Mutating a minibinder against a four-helix bundle protein from Gemmatimonas

Target sequence: MWQRAQSFAAAVYGATTTMRGRDVVSLRSQLRRASQSIAANIAEGANAAGARDFARYLQISIGSASETESHLDLARRTSVVDDAVAMPLIDEVVEIRRMLIVLRRRVLAG

Starting binder sequence, 63 residues: MSEVIDNLLSGAIEDEDEEFIDIIVSLPKDEEKRKKAKEELLKEAEKRGSKRAAKIAIELLNQ

A model of the two together, with the target as the first chain:
Amino acid sequence: MWQRAQSFAAAVYGATTTMRGRDVVSLRSQLRRASQSIAANIAEGANAAGARDFARYLQISIGSASETESHLDLARRTSVVDDAVAMPLIDEVVEIRRMLIVLRRRVLAG
Amino acid sequence: MSEVIDNLLSGAIEDEDEEFIDIIVSLPKDEEKRKKAKEELLKEAEKRGSKRAAKIAIELLNQ
């Protein structure tokens, strides 16, 4: 799980390298921050003392995945990132979020 | 965290949920902990007699 989220963050970093200039630097920063937060919170959750804390970190990671998707969609709609680049990243972050939701549900179930 | 992970892994092996097994053993950031989780998967699969879970563990250890 962590490795997949970290590979995704690296792909977002690469895809955002062309986002230069004042008009897009804030979106680039938010994309990079949100995508890196996914793997970071998985790692924090995996070190958590119990199921409740683990689930809390997973919820943060799910939120970061949703934020990353929203920023990717905006970058695509404004043509800041090409559809051919953005669409696979959106598909991947949607899949990562699905997996995190399943994991969090099972952590809370018991 | 080993108790929570152990419970999740036990359930995943019982359900033969290959995707969820992969999710669990790939949780740790630390590569050595990921390897240890895959080795523990193999041990538990063999203990339960689950050939499918043991095959999954061997495939993951070879990656």

The site combined the target's N-terminus (M1 to R4), a stretch from I42 to F54, and its C-terminal helix (E95 to V107). The binder's first helix set V4 against target G50 and A51, and L8 against R106 and V107. Its second helix laid F20 and I23 on the hydrophobic surface around target L103, while binder D17 and E19 formed salt bridges with target R106 and R98. The following loop and binder R34 met the target's N-terminus.

All structures and binding effects described here were computed, not measured. Each design was made from, and compared with, the best one so far, called the parent. All mutations were in the binder.

1. S26T, L27I and K29M together appeared highly detrimental to predicted binding. In the parent, S26 hydrogen-bonded to the backbone of target M1 and W2, L27 lay against target M1, F54 and L103, and K29 rested on target W2 and A43. The mutant could not be placed reliably. Threonine and isoleucine branch next to the backbone and may have strained the loop, but no mutation was tested alone.

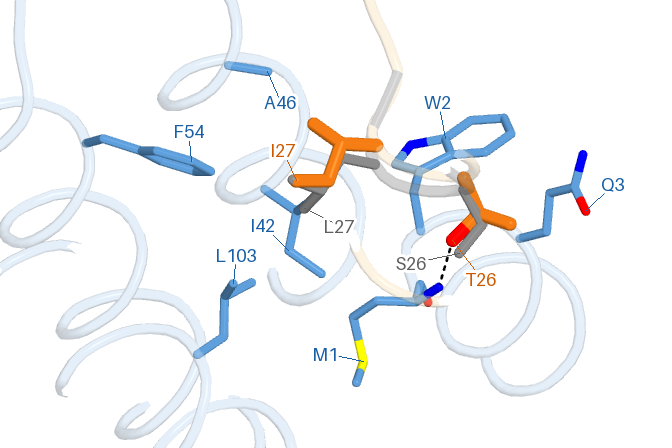
L27I and S26T near target M1, W2 and F54, with old side chains in gray, new ones in orange and target residues in blue. Only one of the repeated predictions is pictured each time, with dashes for its possible hydrogen bonds; a bond that most other predictions lack is treated as absent in the text.

2. In this model, E14D, S26D and P28N left the binder better at binding the target. D26 kept the backbone hydrogen bonds, fitted against target M1, W2 and Q3, and added hydrogen bonds to Q3. N28 brushed target W2, A46 and N47, where proline had grazed only W2. Position 14 had no lasting contact either way. Aspartate suits the exposed backbone NH groups at the start of a helix, though the gain belonged to the set. This design became the parent.

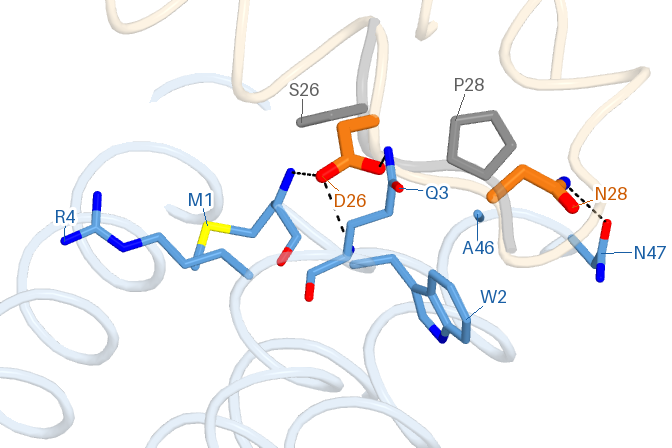
S26D and P28N beside target M1, W2, Q3, A46 and N47.

3. For the D26S, K29S design, expected binding was on par with the parent's. S26 gave up the close fit of aspartate but still made backbone hydrogen bonds with target M1, W2 and Q3. S29 reached target W2 but not A43. The main chain at position 26 therefore seemed to matter more than its charge. The parent was kept.

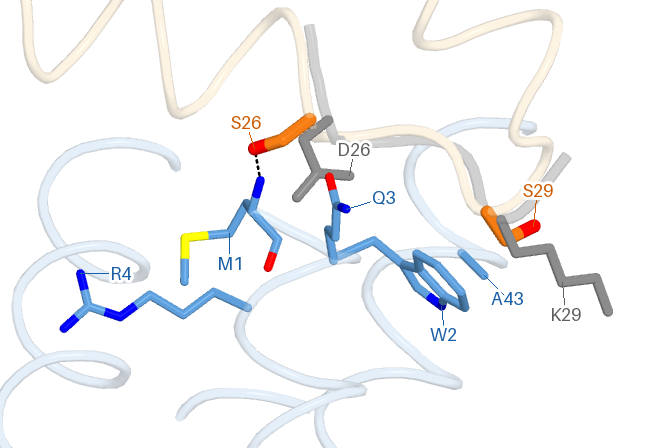
D26S and K29S with target M1, W2, Q3 and A43.

4. The predicted affinity of the M1V design came out even with the parent's. The binder's first residue still lay against target A46 and F54, and as valine it also met A48 and G50. Binder I5 reached target F54, while D26 and R34 gained hydrogen bonds to the target's R4 backbone and Q3, respectively. These extra contacts brought no clear benefit, and M1 stayed.

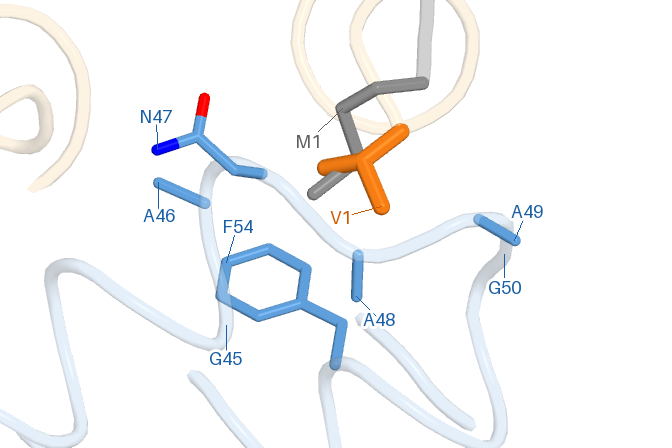
Binder M1V among target A46, A48, G50 and F54.

5. E3Y with K29E appeared highly beneficial to predicted binding. Position 3, in the first helix, made no persistent contact as either residue, and E29 rested on target W2 and A43 just as lysine had. The contacts thus did not explain the gain. A negative charge might suit the target's nearby N-terminus, or tyrosine might help the binder's fold, but the two effects were not separated. Both mutations passed into the new parent.

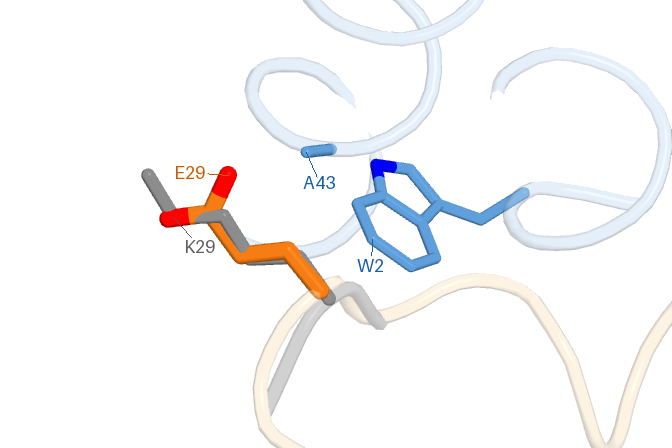
K29E next to target W2 and A43.

6. D26S, N28I and R34F left the modelled binder far worse at binding the target, with no dependable pose. In the parent, D26 hydrogen-bonded to the target's N-terminus, N28 skimmed target W2, A46 and N47, and R34, in the third helix, lay against target W2 and Q3. Serine at 26 had been tolerated in design 3, so suspicion fell on the two hydrophobic replacements at this partly polar edge.

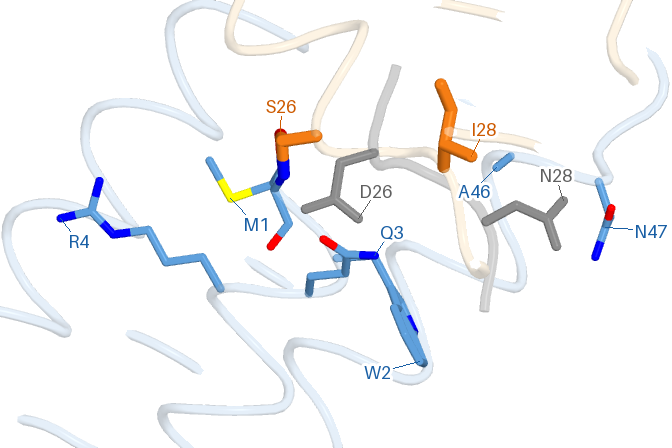
D26S and N28I near target M1, W2, Q3 and N47.

7. For L27W with E29D, expected binding was much weaker than the parent's. L27 had been in contact with target F54, and E29 with target W2 and A43, but the mutant's position on the target was uncertain. Tryptophan may have been too large for the space, and aspartate keeps glutamate's charge but shortens the stretch of carbon chain able to lie on an aromatic ring.

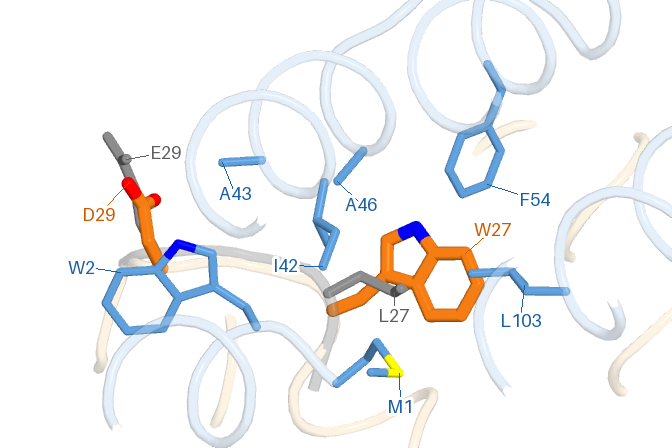
L27W and E29D near target W2, A43 and F54, with the variant laid onto the earlier design's pose.

8. The predicted affinity of the R34L design fell far behind the parent's. No reliable complex emerged once the arginine lying against target W2 and Q3 was gone. Arginine can stretch along a tryptophan ring while offering a polar tip to glutamine, which leucine cannot do. This single mutation showed the importance of R34, and suggested that its loss had contributed in design 6.

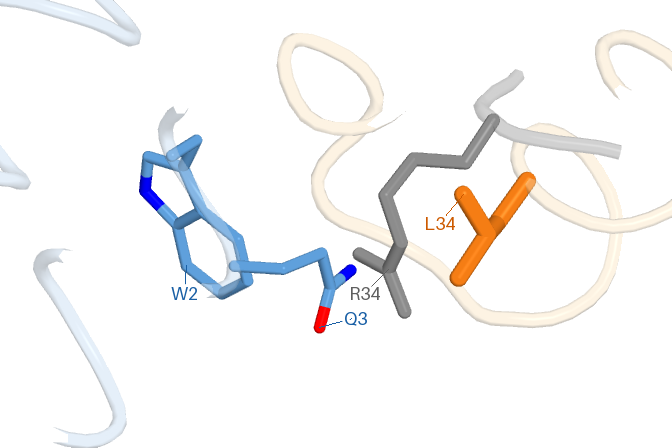
R34L beside target W2 and Q3.

9. I23M with D26E appeared strongly detrimental to predicted binding, leaving the pose unresolved. I23 had sat among target M1, M99 and L103, and D26 had fitted closely against the target's first residues. Each mutation preserved the chemical class but lengthened the side chain, so shape may have been the difficulty at either position.

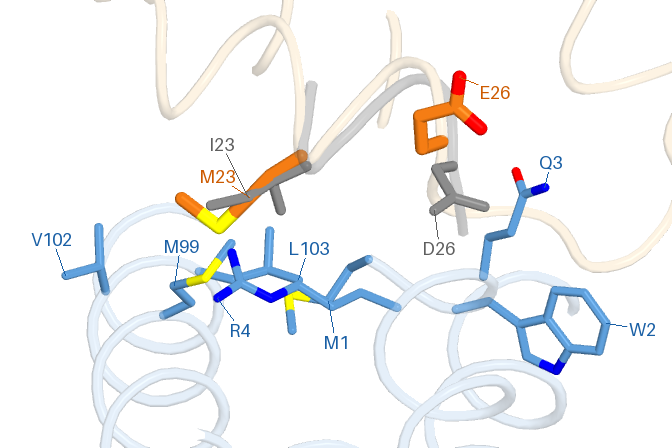
D26E and I23M with target M1, W2, Q3, M99 and L103.

10. In this model, D17E, K33R and R34H made the binder much poorer at binding the target. The parent's D17 paired with target R106, K33 only grazed target N47, and R34 lay on target W2 and Q3. The mutant could not be positioned with confidence. Histidine lacks arginine's reach and is mostly uncharged, so the result agreed with design 8, although the other mutations may have contributed.

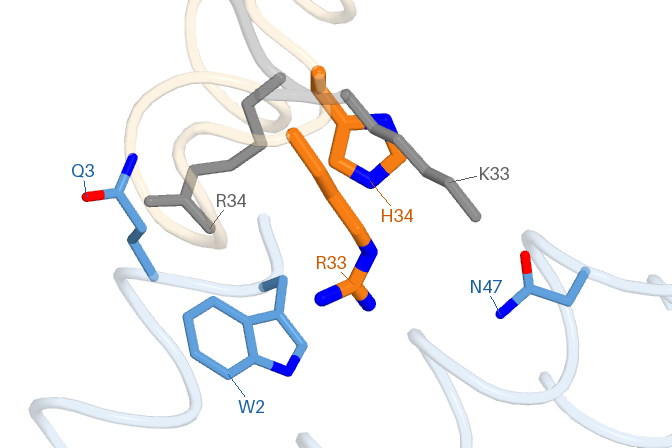
R34H and K33R near target W2, Q3 and N47, with the variant laid onto the earlier design's pose.

11. For L8N, F20E and R34F, expected binding was far weaker than the parent's, and no trustworthy pose was found. L8 had covered target R106 and V107, and F20 had covered target V102, L103 and R106. Polar groups are costly to bury on such a largely hydrophobic surface. However, R34 was also removed from target W2 and Q3, which might alone have accounted for the loss.

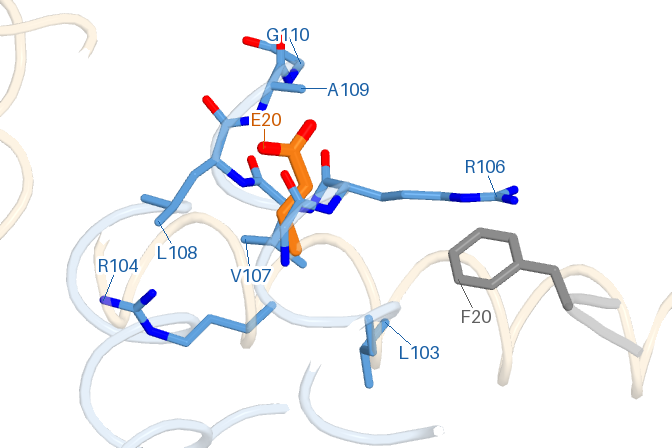
F20E near target L103, R106 and V107, with the variant laid onto the earlier design's pose.

12. The predicted affinity of the D26N, L27Y design came out well behind the parent's. Y27 touched target M1 and A46 as well as F54, but N26 retained only the backbone hydrogen bonding to target M1. Binder V4 lost target G50, and R34 lost target W2 while gaining a hydrogen bond to Q3. The larger ring may have pried the loop away, consistent with design 7, though asparagine could have shared the blame.

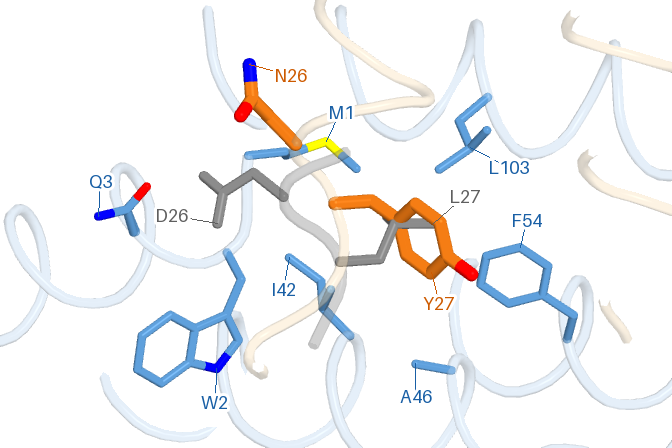
L27Y and D26N among target M1, W2, Q3, A46 and F54.

13. E19I appeared very detrimental to predicted binding. E19 had formed a salt bridge with target R98, despite lying near the like-charged target E95. Isoleucine made no lasting contact, the binder shifted, and D26 no longer nestled against target W2. The salt bridge evidently outweighed the repulsion and probably helped hold the second helix in register.

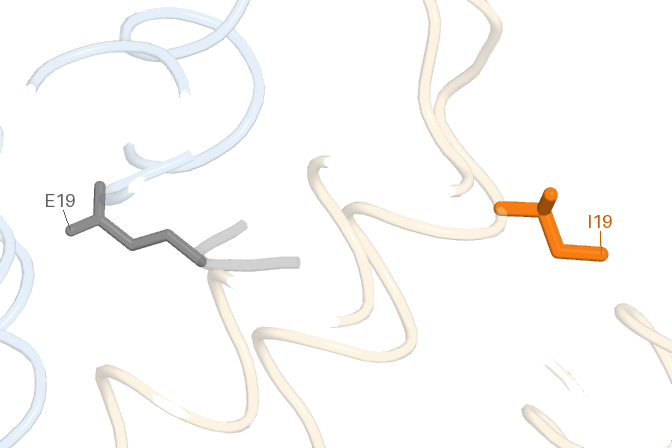
E19I, with the old binder laid onto the new pose and no target residue close enough to draw.

14. In this model, F20M improved the binder's hold on the target. Methionine contacted the same target residues as phenylalanine, V102, L103 and R106, and binder D15 gained a salt bridge with R106. A flexible, still hydrophobic side chain may have fitted this surface better and let the arginine reach D15. This design became the parent.

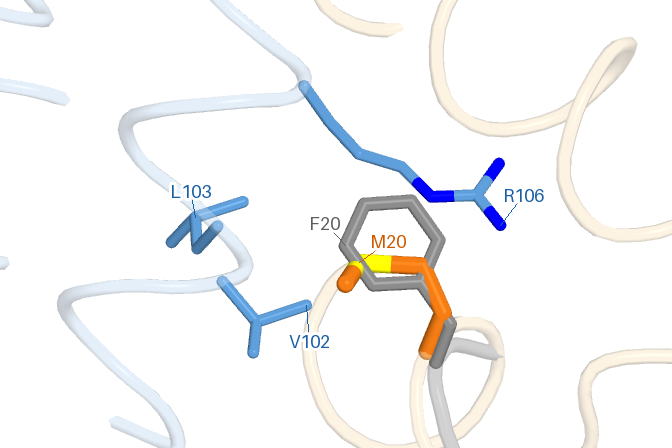
F20M against target V102, L103 and R106.

15. For the K38A design, expected binding was weaker than the parent's. Neither residue at this third-helix position was in regular contact with the target, so the contacts offered no explanation. An effect on the binder's own structure or charge was possible, and K38 was retained.

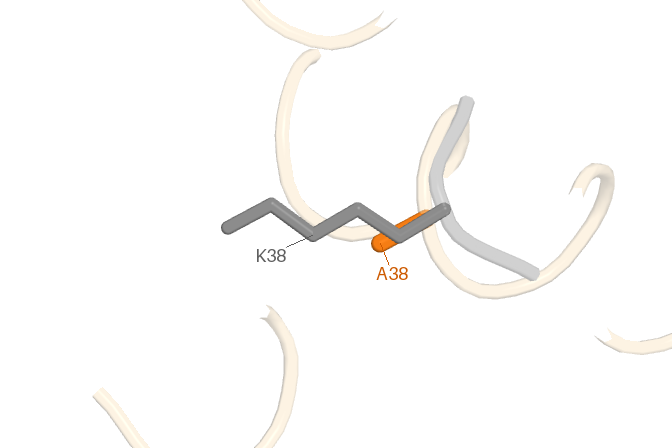
K38A, with no target residue close enough to draw.

16. The predicted affinity of the E59D design matched the parent's. This fourth-helix position stayed clear of the target before and after, and the mutation conserved its charge. The parent stood.

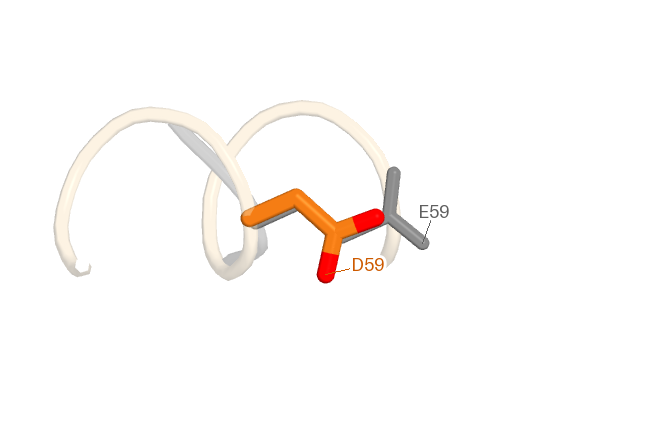
E59D, with no target residue near enough to be shown.

17. E46K appeared inconsequential for predicted binding. The charge reversal lay in the third helix, where neither residue engaged the target. Binder E19 picked up a contact with target M99 without evident benefit, and the mutation was not carried forward.

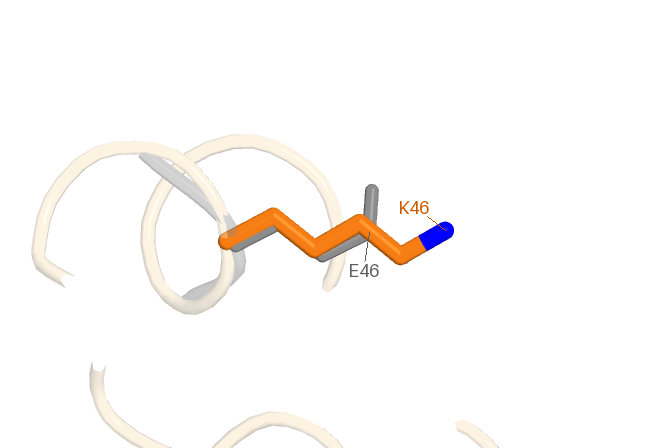
E46K, with no target residue within drawing range.

18. In this model, I58K left the binder no better or worse at binding the target. Neither isoleucine nor lysine at this fourth-helix position held a contact with the target, which probably explained the tolerance. The parent was unchanged.

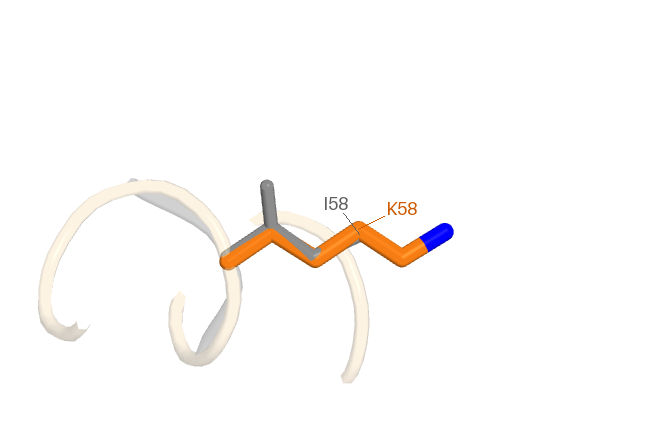
I58K, with no target residue close enough to appear.

19. For K33E, S50K and K55R, expected binding was level with the parent's. E33 lost lysine's glancing contact with target N47, while loop position 50 and fourth-helix position 55 remained off the interface. That marginal contact seemed dispensable, and the parent was kept.

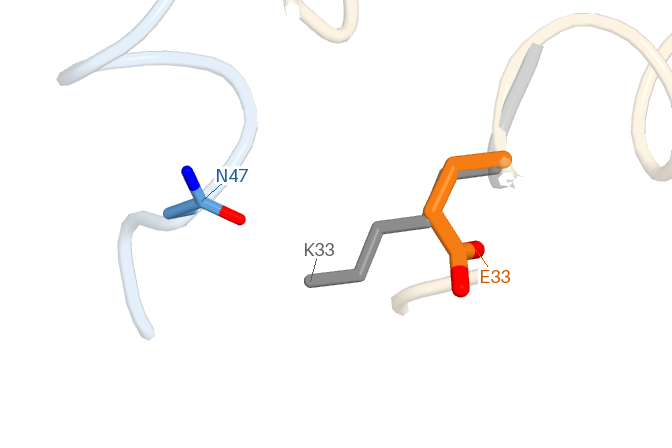
K33E near target N47.

The best overall was design 14, which carried E3Y, E14D, F20M, S26D, P28N and K29E. It had a confidently modelled interface and was predicted to bind far better than the starting binder.

Final binder sequence: MSYVIDNLLSGAIDDEDEEMIDIIVDLNEDEEKRKKAKEELLKEAEKRGSKRAAKIAIELLNQ

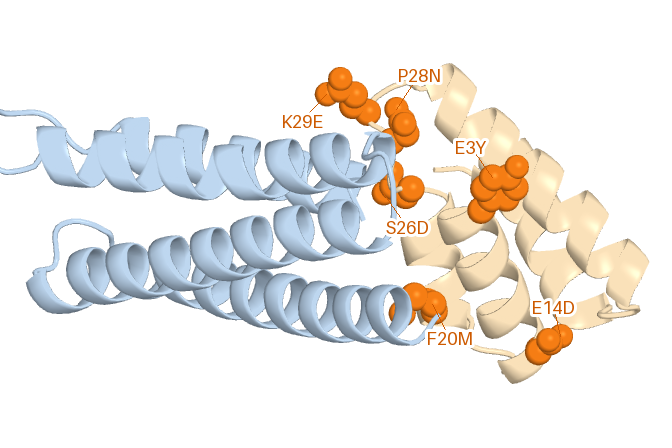
The final complex, with the target in pale blue, the binder in pale orange and side chains that differ from the start as orange spheres.

Along the target's C-terminal helix, the predictions favored hydrophobic side chains bordered by acids. Binder L8, M20 and I23 covered the surface from target M99 to V107, with methionine preferred to phenylalanine at 20. E19 paired with target R98, and D15 and D17 with target R106. Binder M1, V4 and L27 covered the region from target A46 to F54, with valine serving equally well at position 1.

At the target's N-terminus, the predictions favored aspartate or serine at binder position 26, whose backbone hydrogen-bonded to the target's, and arginine at 34, against target W2 and Q3. In the best design, binder N28 hydrogen-bonded to target N47 and E29 lay on target W2 and A43. E29 arrived together with Y3, and the two are best kept as a pair.

The clearest changes to avoid were the loss of E19 or R34, and removing K38 also cost predicted affinity despite its lack of target contact. Every design that replaced L27 or I23, or polarized L8 and position 20, fared much worse, though always alongside other mutations. The changes tried at 33, 46, 50, 55, 58 and 59 that left the main interface intact made little predicted difference.